Designing a nanobody against the UPF0102 protein ENJ55_00280

How can a binder cover a hydrophobic surface while accommodating the charged side chains and polar backbone around it? That is the problem posed by this site on the UPF0102 protein ENJ55_00280, from a Hyphomicrobiales bacterium, where isoleucines lie among lysines, arginines and stretches of loop. None of these binders has been made or assayed, and all structures and binding effects are predictions.

Target sequence: MKHNKRQIAEKKGRKAENLAVWWFRLQGYRIIARREKTPKGEIDIIAVRGKTLVFVEVKARADFQRGIQAIAPYQIRRIIAAARYWRSTTKNQQNHVYRFDIVLVKPYLLIKHIKNAFDETGRAI

Starting nanobody: QVQLQESGGGLVQPGGSLRLSCAASGSVSSIILMGWYRQPPGKQREWVATIFSNGDILYADSVKGRFAISRDNAKNTVYLQMNDLKPEDTAVYYCNAFTVDGNSWGQGTQVTVSS

Co-folded model of the target and the binder:
């Protein structure tokens, strides 16, 4: 029972991530990485367009209220730390403007994309 | 630390309007988003609307089309314009600011919609 619930949740997360990837590609972004693991945490999507590099957190919930409530301060701190680590270990990214986005996904393929949701300090730009 | 102060609540007839205000002070540059929640009598607190610092807005389905959230960055104030009010909108309305260090809440302002 718990194992089956975990598998269903992972499948929903993959569907939401796939949708977010499609959304970014439709906007002209190239996807650099998905589910990028670092010692500081996992980054759901890394995308680039021109000189803009975007670190993306995807929240898939039954409605946008639950998606908003799923944004935790600890998760934001972990994403920022993971992005800093990724930048420090990845070549050819020094001249990019960095951005942190949140993508909320709900049934049936409904997206809310919040651009520049926070900066490297965890504050709004 | 972010401090929040709500105002603008009151008694209004069905179909009427109110505008709520939430003034933020303290470490306001740390705010990622602000929003409104409400707690109806005898019920749990529920989300109403959110505005991100970048200007993006989300509404609960129950208020979409009737309520409008807005922001005045010069005053560090967020507003909730509530139109076509219904008895079901009766609640204590709370302002919320979300930062990387946690959530800050106001003390609440009462809105009562009654004949």
């Amino acid at each position: 029972m718990k194992h089956n619930k975990r598998q269903i949740a992972e499948k929903k997360g993959r569907k939401a991530e796939n949708l977010a990837v499609w959304w970014f590609r439709l906007q002209g972004y190239r996807i650099i990485a998905r589910r990028e693991k670092t010692p500081k945490g996992e980054i759901d999507i890394i995308a680039v367009r021109g000189k803009t590099l975007v670190f993306v957190e995807v929240k898939a919930r039954a409605d946008f209220q639950r998606g908003i409530q799923a944004i935790a301060p600890y998760q934001i701190r972990r994403i920022i730390a993971a992005a800093r680590y990724w930048r420090s270990t990845t070549k050819n990214q020094q001249n990019h403007v960095y951005r942190f986005d949140i993508v909320l996904v709900k049934p049936y393929l409904l997206i809310k994309h919040i651009k520049n949701a926070f900066d490297e300090t965890g504050r709004a730009i | 630390q972010v401090q929040l102060q709500e105002s603008g609540g009151g008694l209004v007839q069905p179909g009427g309007s109110l505008r709520l205000s939430c003034a933020a002070s303290g470490s306001v540059s740390s705010i990622i988003l602000m929003g409104w929640y409400r707690q109806p009598p005898g019920k749990q607190r529920e989300w109403v609307a959110t505005i991100f610092s970048n200007g993006d807005i989300l509404y609960a389905d129950s208020v979409k089309g009737r309520f409008a959230i807005s922001r005045d960055n010069a005053k560090n104030t967020v507003y909730l314009q509530m139109n076509d009010l219904k008895p079901e909108d009766t609640a204590v309305y709370y302002c919320n600011a979300f930062t990387v260090d946690g959530n800050s809440w106001g003390q609440g302002t009462q809105v009562t919609v009654s004949s």

Numbering runs sequentially along each chain and follows no antibody scheme. In the binder's first binding loop, CDR1, Ser30 rests against target Arg123, and Ile32 against Ile76, Phe118 and Gly122. CDR2 faces target Ile68, Lys112, Ile114 and Lys115, while CDR3 covers the stretch from Ile71 to Arg77. Framework Trp47 meets target Gln65. Each step is compared with the working design, the best one so far.

1. What happens on changing phenylalanine 52 to methionine and leucine 58 to valine, both in CDR2? Result: The variant ranks lower. Binder Phe52 originally packs against target Ile68 and Ile114, and binder Leu58 against Ile68 and Lys112. The variant cannot be placed reliably, so its contacts are unknown. Removing a ring and shortening a side chain may leave this hydrophobic patch poorly covered, but neither substitution can be blamed alone.

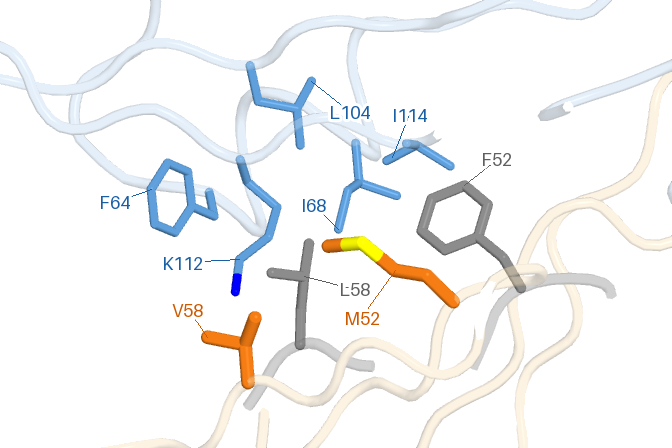
Phenylalanine 52 to methionine and leucine 58 to valine, with old side chains gray, new ones orange, and target Phe64, Ile68, Leu104, Lys112 and Ile114 blue. Dashes in these pictures mark polar contacts in a single prediction; only those that persist from model to model count as bonds in the text.

2. How does changing aspartate 101 to glutamine in CDR3 affect the design? Result: The ranking is about the same, and the substitution is not kept. Binder Asp101 only grazes target Pro73 and Arg77, and glutamine grazes Arg77. Elsewhere, binder Ser53 gains a hydrogen bond to the backbone of target Ala117. The negative charge seems to contribute little, despite the nearby arginine.

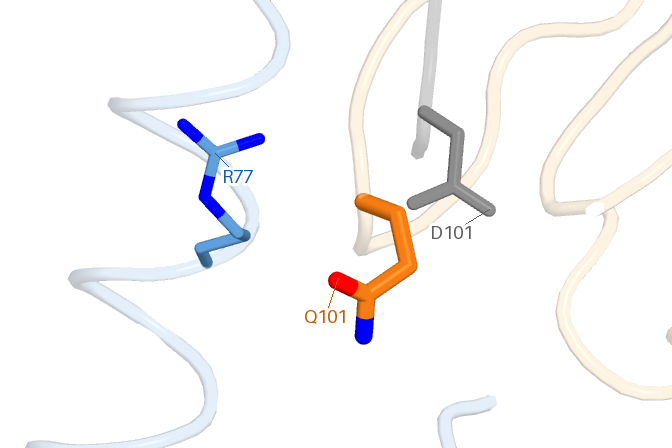
Aspartate 101 to glutamine, beside target Arg77.

3. What follows from changing isoleucine 57 to leucine in CDR2? Result: The design is predicted to bind worse. Binder Ile57 has only marginal contact with target Lys112, and the variant has no dependable pose, so contacts do not explain the loss. Isoleucine branches closer to the backbone, which may help shape this segment.

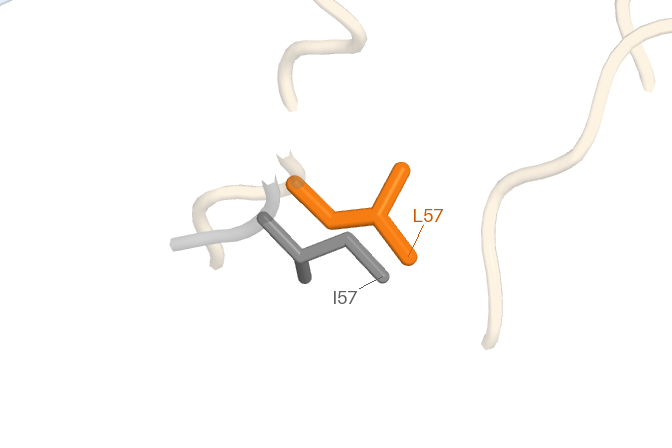
Isoleucine 57 to leucine, with no target residue close enough to draw.

4. What is the effect of changing phenylalanine 52 to tyrosine? Result: The modelled interaction gets weaker. Tyrosine keeps the ring that lies against target Ile68 and Ile114 but adds a hydroxyl, and the binder's placement becomes uncertain. One possible reason is that this nonpolar patch offers the hydroxyl neither room nor a hydrogen-bond partner.

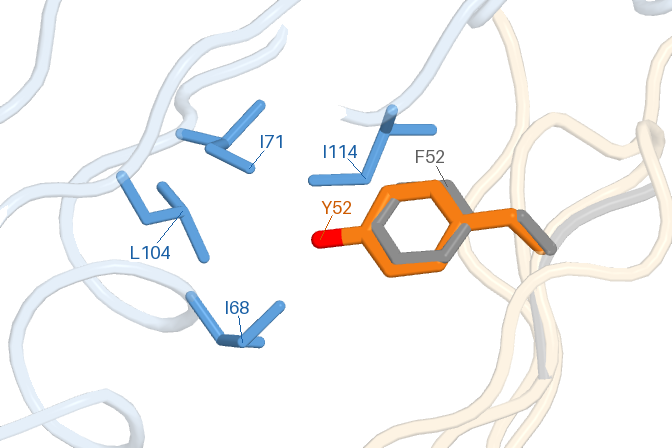
Phenylalanine 52 to tyrosine, laid onto the earlier design's pose, with target Ile68, Ile71, Leu104 and Ile114.

5. Does changing serine 30 to isoleucine in CDR1 help or hurt? Result: The predicted effect is neutral, so serine stays. Binder Ser30 packs against target Arg123, whereas isoleucine merely brushes Gly122 and Arg123. Binder Ile32 also loses its contact with target Gly122. Here a larger, more hydrophobic side chain brings no extra packing.

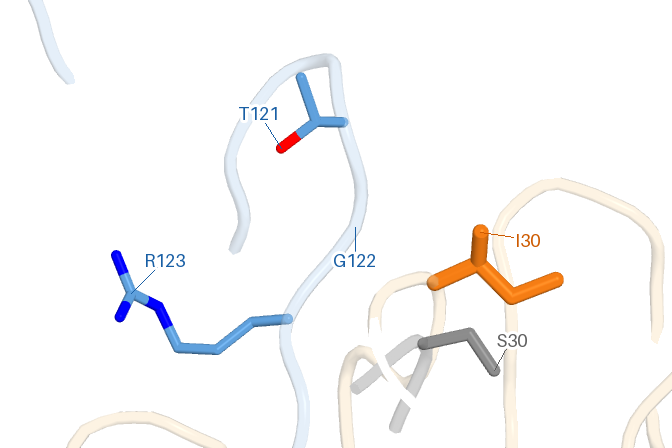
Serine 30 to isoleucine, near target Thr121, Gly122 and Arg123.

6. What comes of changing leucine 58 to tyrosine in CDR2 and valine 100 to threonine in CDR3? Result: The pair ranks lower. Binder Leu58 contacts target Ile68 and Lys112, while binder Val100 lies against target Ile76 and Gly122 and hydrogen-bonds through its backbone to Arg77. No trustworthy pose emerges for the variant. Both substitutions bring hydroxyls to largely nonpolar contacts, a plausible cost, although their effects cannot be separated.

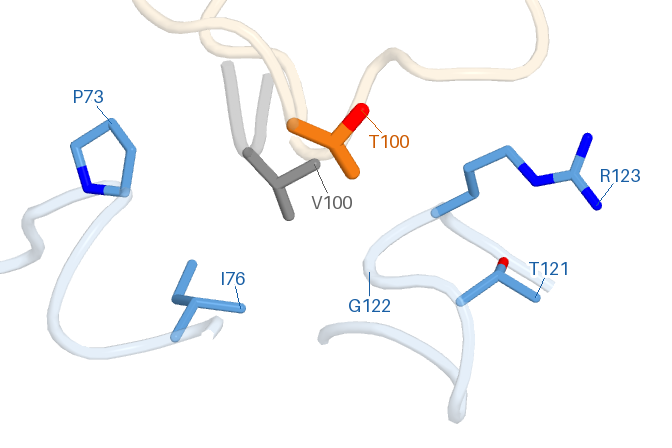
Valine 100 to threonine, laid onto the earlier design's pose, with target Pro73, Ile76, Thr121, Gly122 and Arg123.

7. What happens on changing valine 100 to isoleucine and aspartate 101 to tyrosine in CDR3? Result: The variant is predicted to bind better and becomes the working design. Binder Ile100 keeps valine's contacts and adds packing against target Arg77. Tyr101, like the aspartate, only skims target Pro73 and Arg77, and binder Asp56 now rests against target Lys112. Isoleucine's extra carbon may fill the surface more fully, but the gain belongs to the pair.

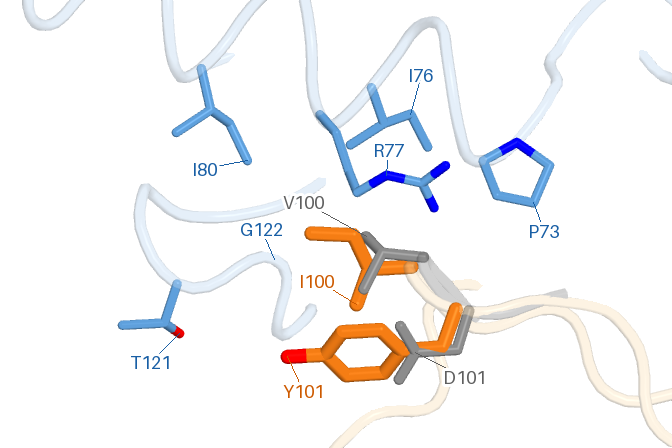
Valine 100 to isoleucine and aspartate 101 to tyrosine, with target Pro73, Ile76, Arg77, Ile80, Thr121 and Gly122.

8. How does the design respond to changing glycine 102 to arginine in CDR3? Result: Its rank hardly moves, and glycine is retained. Both residues make only glancing contact with target Pro73. The position appears peripheral enough to tolerate a long, charged side chain without profiting from it.

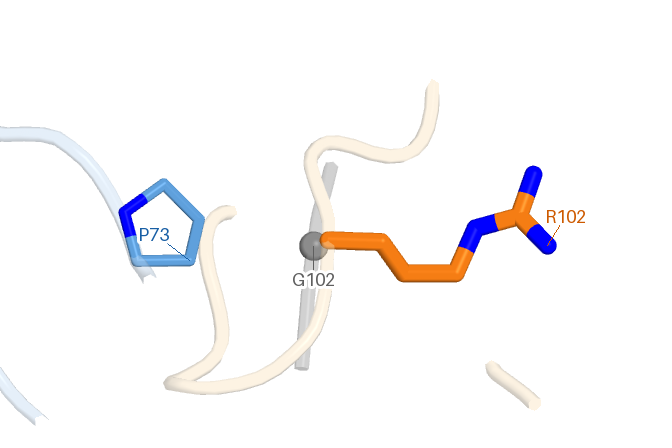
Glycine 102 to arginine, beside target Pro73.

9. What does changing phenylalanine 52 to leucine do? Result: The modelled interaction gets much weaker. In the working design, binder Phe52 packs against target Ile114, while leucine reaches both Ile68 and Ile114. Binder Leu33 also gains contact with target Ile68, binder Tyr37 a hydrogen bond to target Gln69, and binder Asp56 a salt bridge with target Lys112. These gains do not explain the drop, which may reflect a need for the flat aromatic ring.

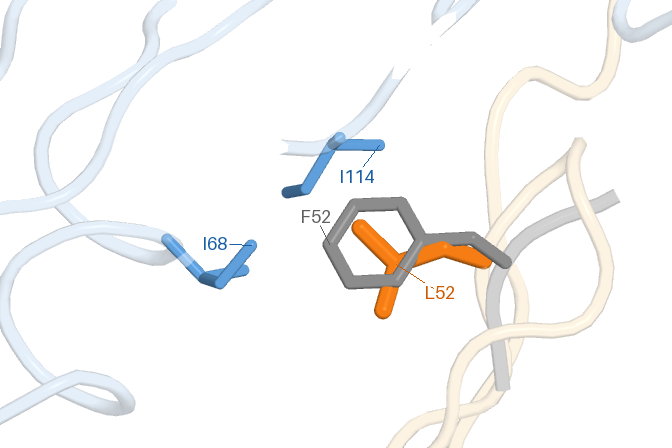
Phenylalanine 52 to leucine, with target Ile68 and Ile114.

10. What follows from changing serine 29 to methionine in CDR1? Result: Predicted binding is essentially unchanged, so serine stays. Either residue lies against target Arg123, and Met29 adds a backbone-to-backbone hydrogen bond with target Ala124. Such a bond needs no particular side chain, and methionine's length seems to offer little.

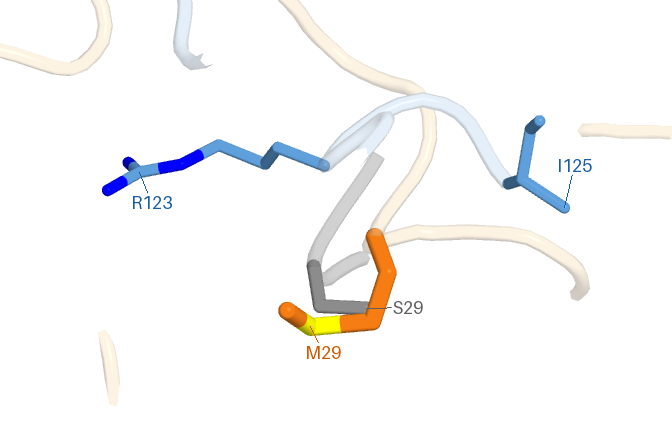
Serine 29 to methionine, near target Arg123 and Ile125.

11. What is the effect of changing aspartate 56 to tryptophan in CDR2? Result: The variant ranks far lower. Binder Asp56 sits against target Lys112, and with tryptophan the complex cannot be modelled with confidence. A small acid suits a lysine neighbor, so the lost charge, the added bulk or both could be responsible.

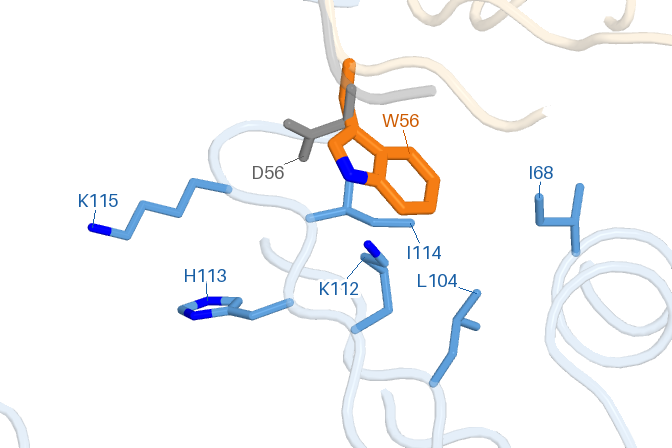
Aspartate 56 to tryptophan, with target Ile68, Leu104 and Lys112 through Lys115.

12. Does changing threonine 99 to isoleucine in CDR3 help or hurt? Result: The predicted effect is negative. Neither residue does more than brush target Pro73, but neighboring binder Ile100 loses its packing against target Gly122. The substitution may act indirectly, by shifting the loop that presents Ile100.

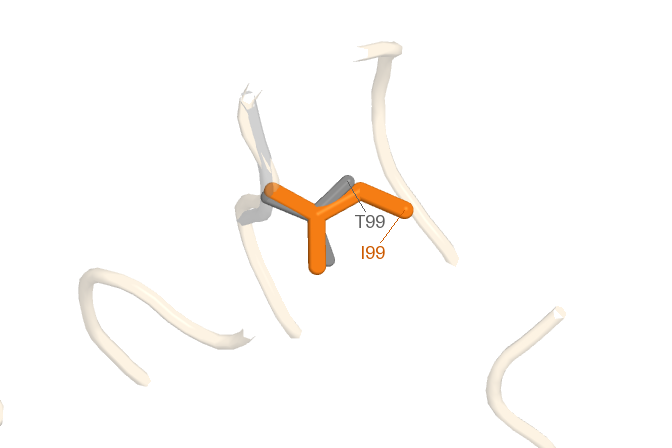
Threonine 99 to isoleucine, with no target residue close enough to draw.

13. What happens on changing phenylalanine 52 to methionine by itself? Result: The design is predicted to bind worse. Methionine contacts target Ile68 as well as the ring's partner, Ile114, while binder Leu58 loses its contact with target Lys112. Taken with the leucine and tyrosine variants, this suggests that the position favors a side chain that is both aromatic and wholly nonpolar.

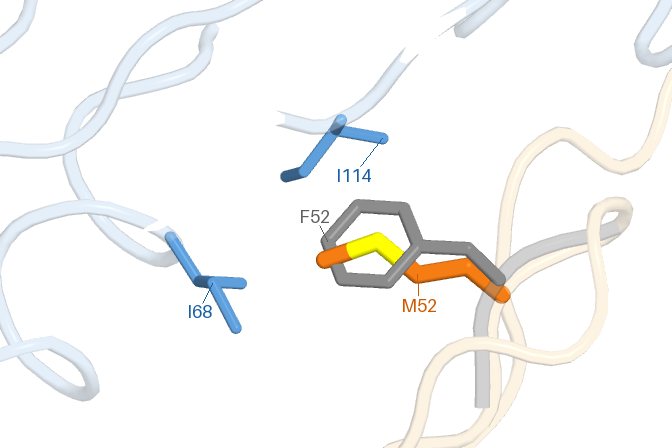
Phenylalanine 52 to methionine, with target Ile68 and Ile114.

14. How does changing serine 53 to arginine in CDR2 affect the design? Result: It ranks about level with the working design and is set aside. Arginine keeps serine's packing against target Ala124 and adds a hydrogen bond to that residue's backbone. The bond may only repay the cost of restraining a flexible side chain and displacing water.

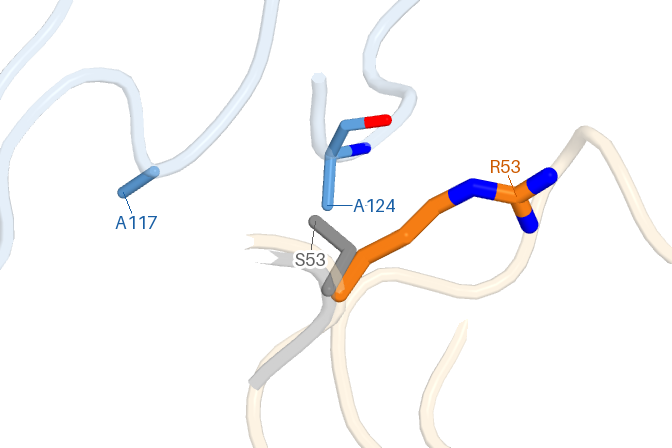
Serine 53 to arginine, near target Ala117 and Ala124.

15. What comes of changing asparagine 54 to serine in CDR2? Result: The modelled interaction gets stronger, and Ser54 is carried forward. Binder Asn54 hydrogen-bonds to the backbone of target Lys115, whereas serine only lightly touches Ile114, Lys115 and Asn116. Meanwhile, binder Asp56 gains a salt bridge with target Lys112, and binder Ser29 a backbone-to-backbone hydrogen bond with target Ala124. The smaller residue may let the loops settle in a way that outweighs the lost bond.

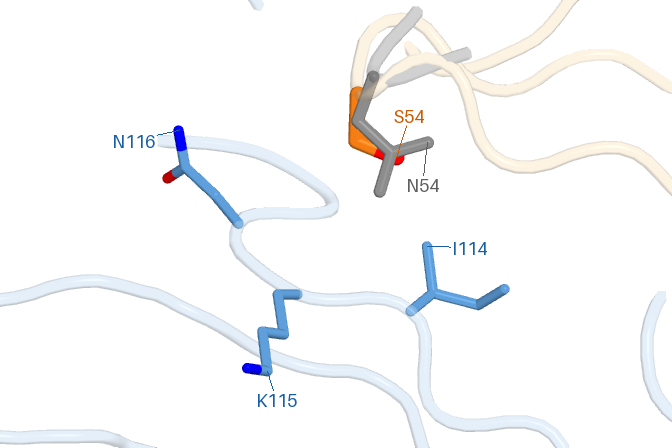
Asparagine 54 to serine, with target Ile114, Lys115 and Asn116.

16. What does changing phenylalanine 98 to leucine in CDR3 do? Result: The predicted effect is positive, and Leu98 joins the working design. Binder Phe98 covers target Ile71, Ala72, Pro73 and Ile76, while leucine keeps only Ile71 and Pro73. Binder Phe52 now reaches target Ile71 too, although binder Ser29 loses its backbone bond with target Ala124. Less bulk at position 98 may allow Phe52 to seat more closely.

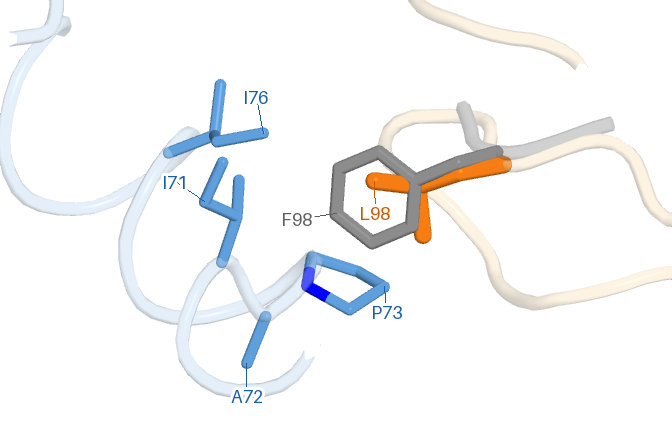
Phenylalanine 98 to leucine, with target Ile71, Ala72, Pro73 and Ile76.

17. What follows from changing serine 54 to aspartate? Result: The variant is predicted to bind far worse, so serine stays. Aspartate replaces serine's light contacts with a hydrogen bond to the backbone of target Lys115, and binder Ser53 gains one to the backbone of target Asn116. However, packing is lost between binder Phe52 and target Ile71, and between binder Asp56 and target Ile114. Asparagine and aspartate both bond to Lys115 and both rank below serine, suggesting that they hold the loop less favorably. Partly burying a charge could add to the cost.

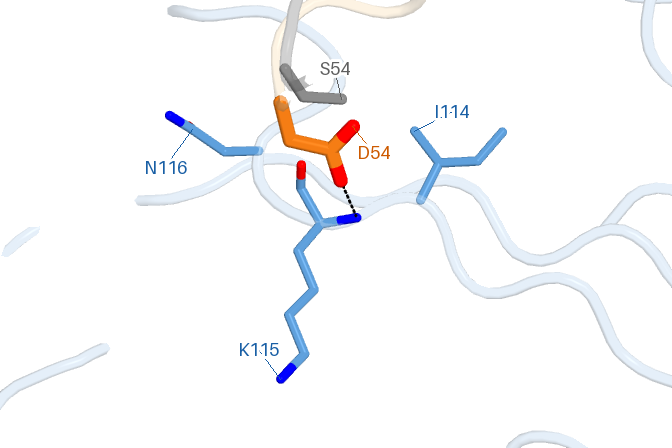
Serine 54 to aspartate, with target Ile114, Lys115 and Asn116.

The best design overall comes from step 16. It carries asparagine 54 to serine, phenylalanine 98 to leucine, valine 100 to isoleucine and aspartate 101 to tyrosine. It ranks far higher than the start, and its interface is predicted with moderate confidence.

Final sequence: QVQLQESGGGLVQPGGSLRLSCAASGSVSSIILMGWYRQPPGKQREWVATIFSSGDILYADSVKGRFAISRDNAKNTVYLQMNDLKPEDTAVYYCNALTIYGNSWGQGTQVTVSS

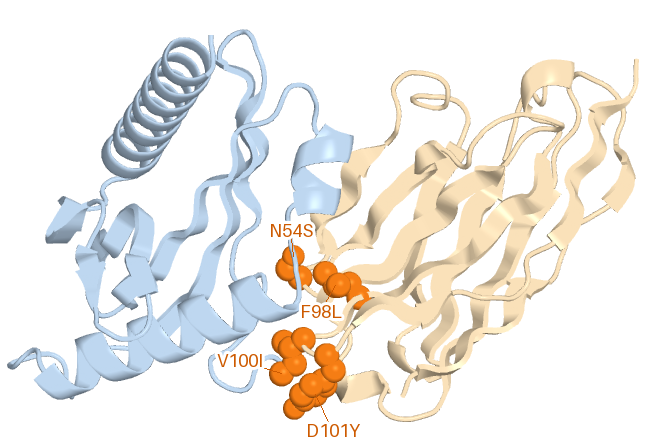
The whole final complex, with the target pale blue, the binder pale orange and the side chains that differ from the start as orange spheres.

Against this target, the predictions favor closely fitted hydrophobic side chains in two adjoining areas. In one, binder Phe52 covers target Ile71 and Ile114, binder Leu58 covers target Phe64, Ile68 and Lys112, and binder Trp47 and Thr50 also meet Ile68. Phenylalanine outranks every alternative tried at position 52. In the other, binder Leu98 lies on target Ile71 and Pro73, while binder Ile32 and Ile100 share target Ile76, and the Ile100 backbone bonds to target Arg77. Aliphatic residues are favored here, though Ile100 is assessed only together with Tyr101. At the polar edge, the models favor a small serine at binder position 54 and an aspartate at 56 to pair with target Lys112.

The predictions argue against methionine, leucine or tyrosine at binder position 52, asparagine or aspartate at 54, and tryptophan at 56. They also disfavor leucine at 57 and isoleucine at 99, even though those positions scarcely meet the target. The larger side chains tried at 29, 30, 53 and 102 bring no predicted benefit. Overall, the models appear to reward preserving the hydrophobic fit more than adding hydrogen bonds around its rim.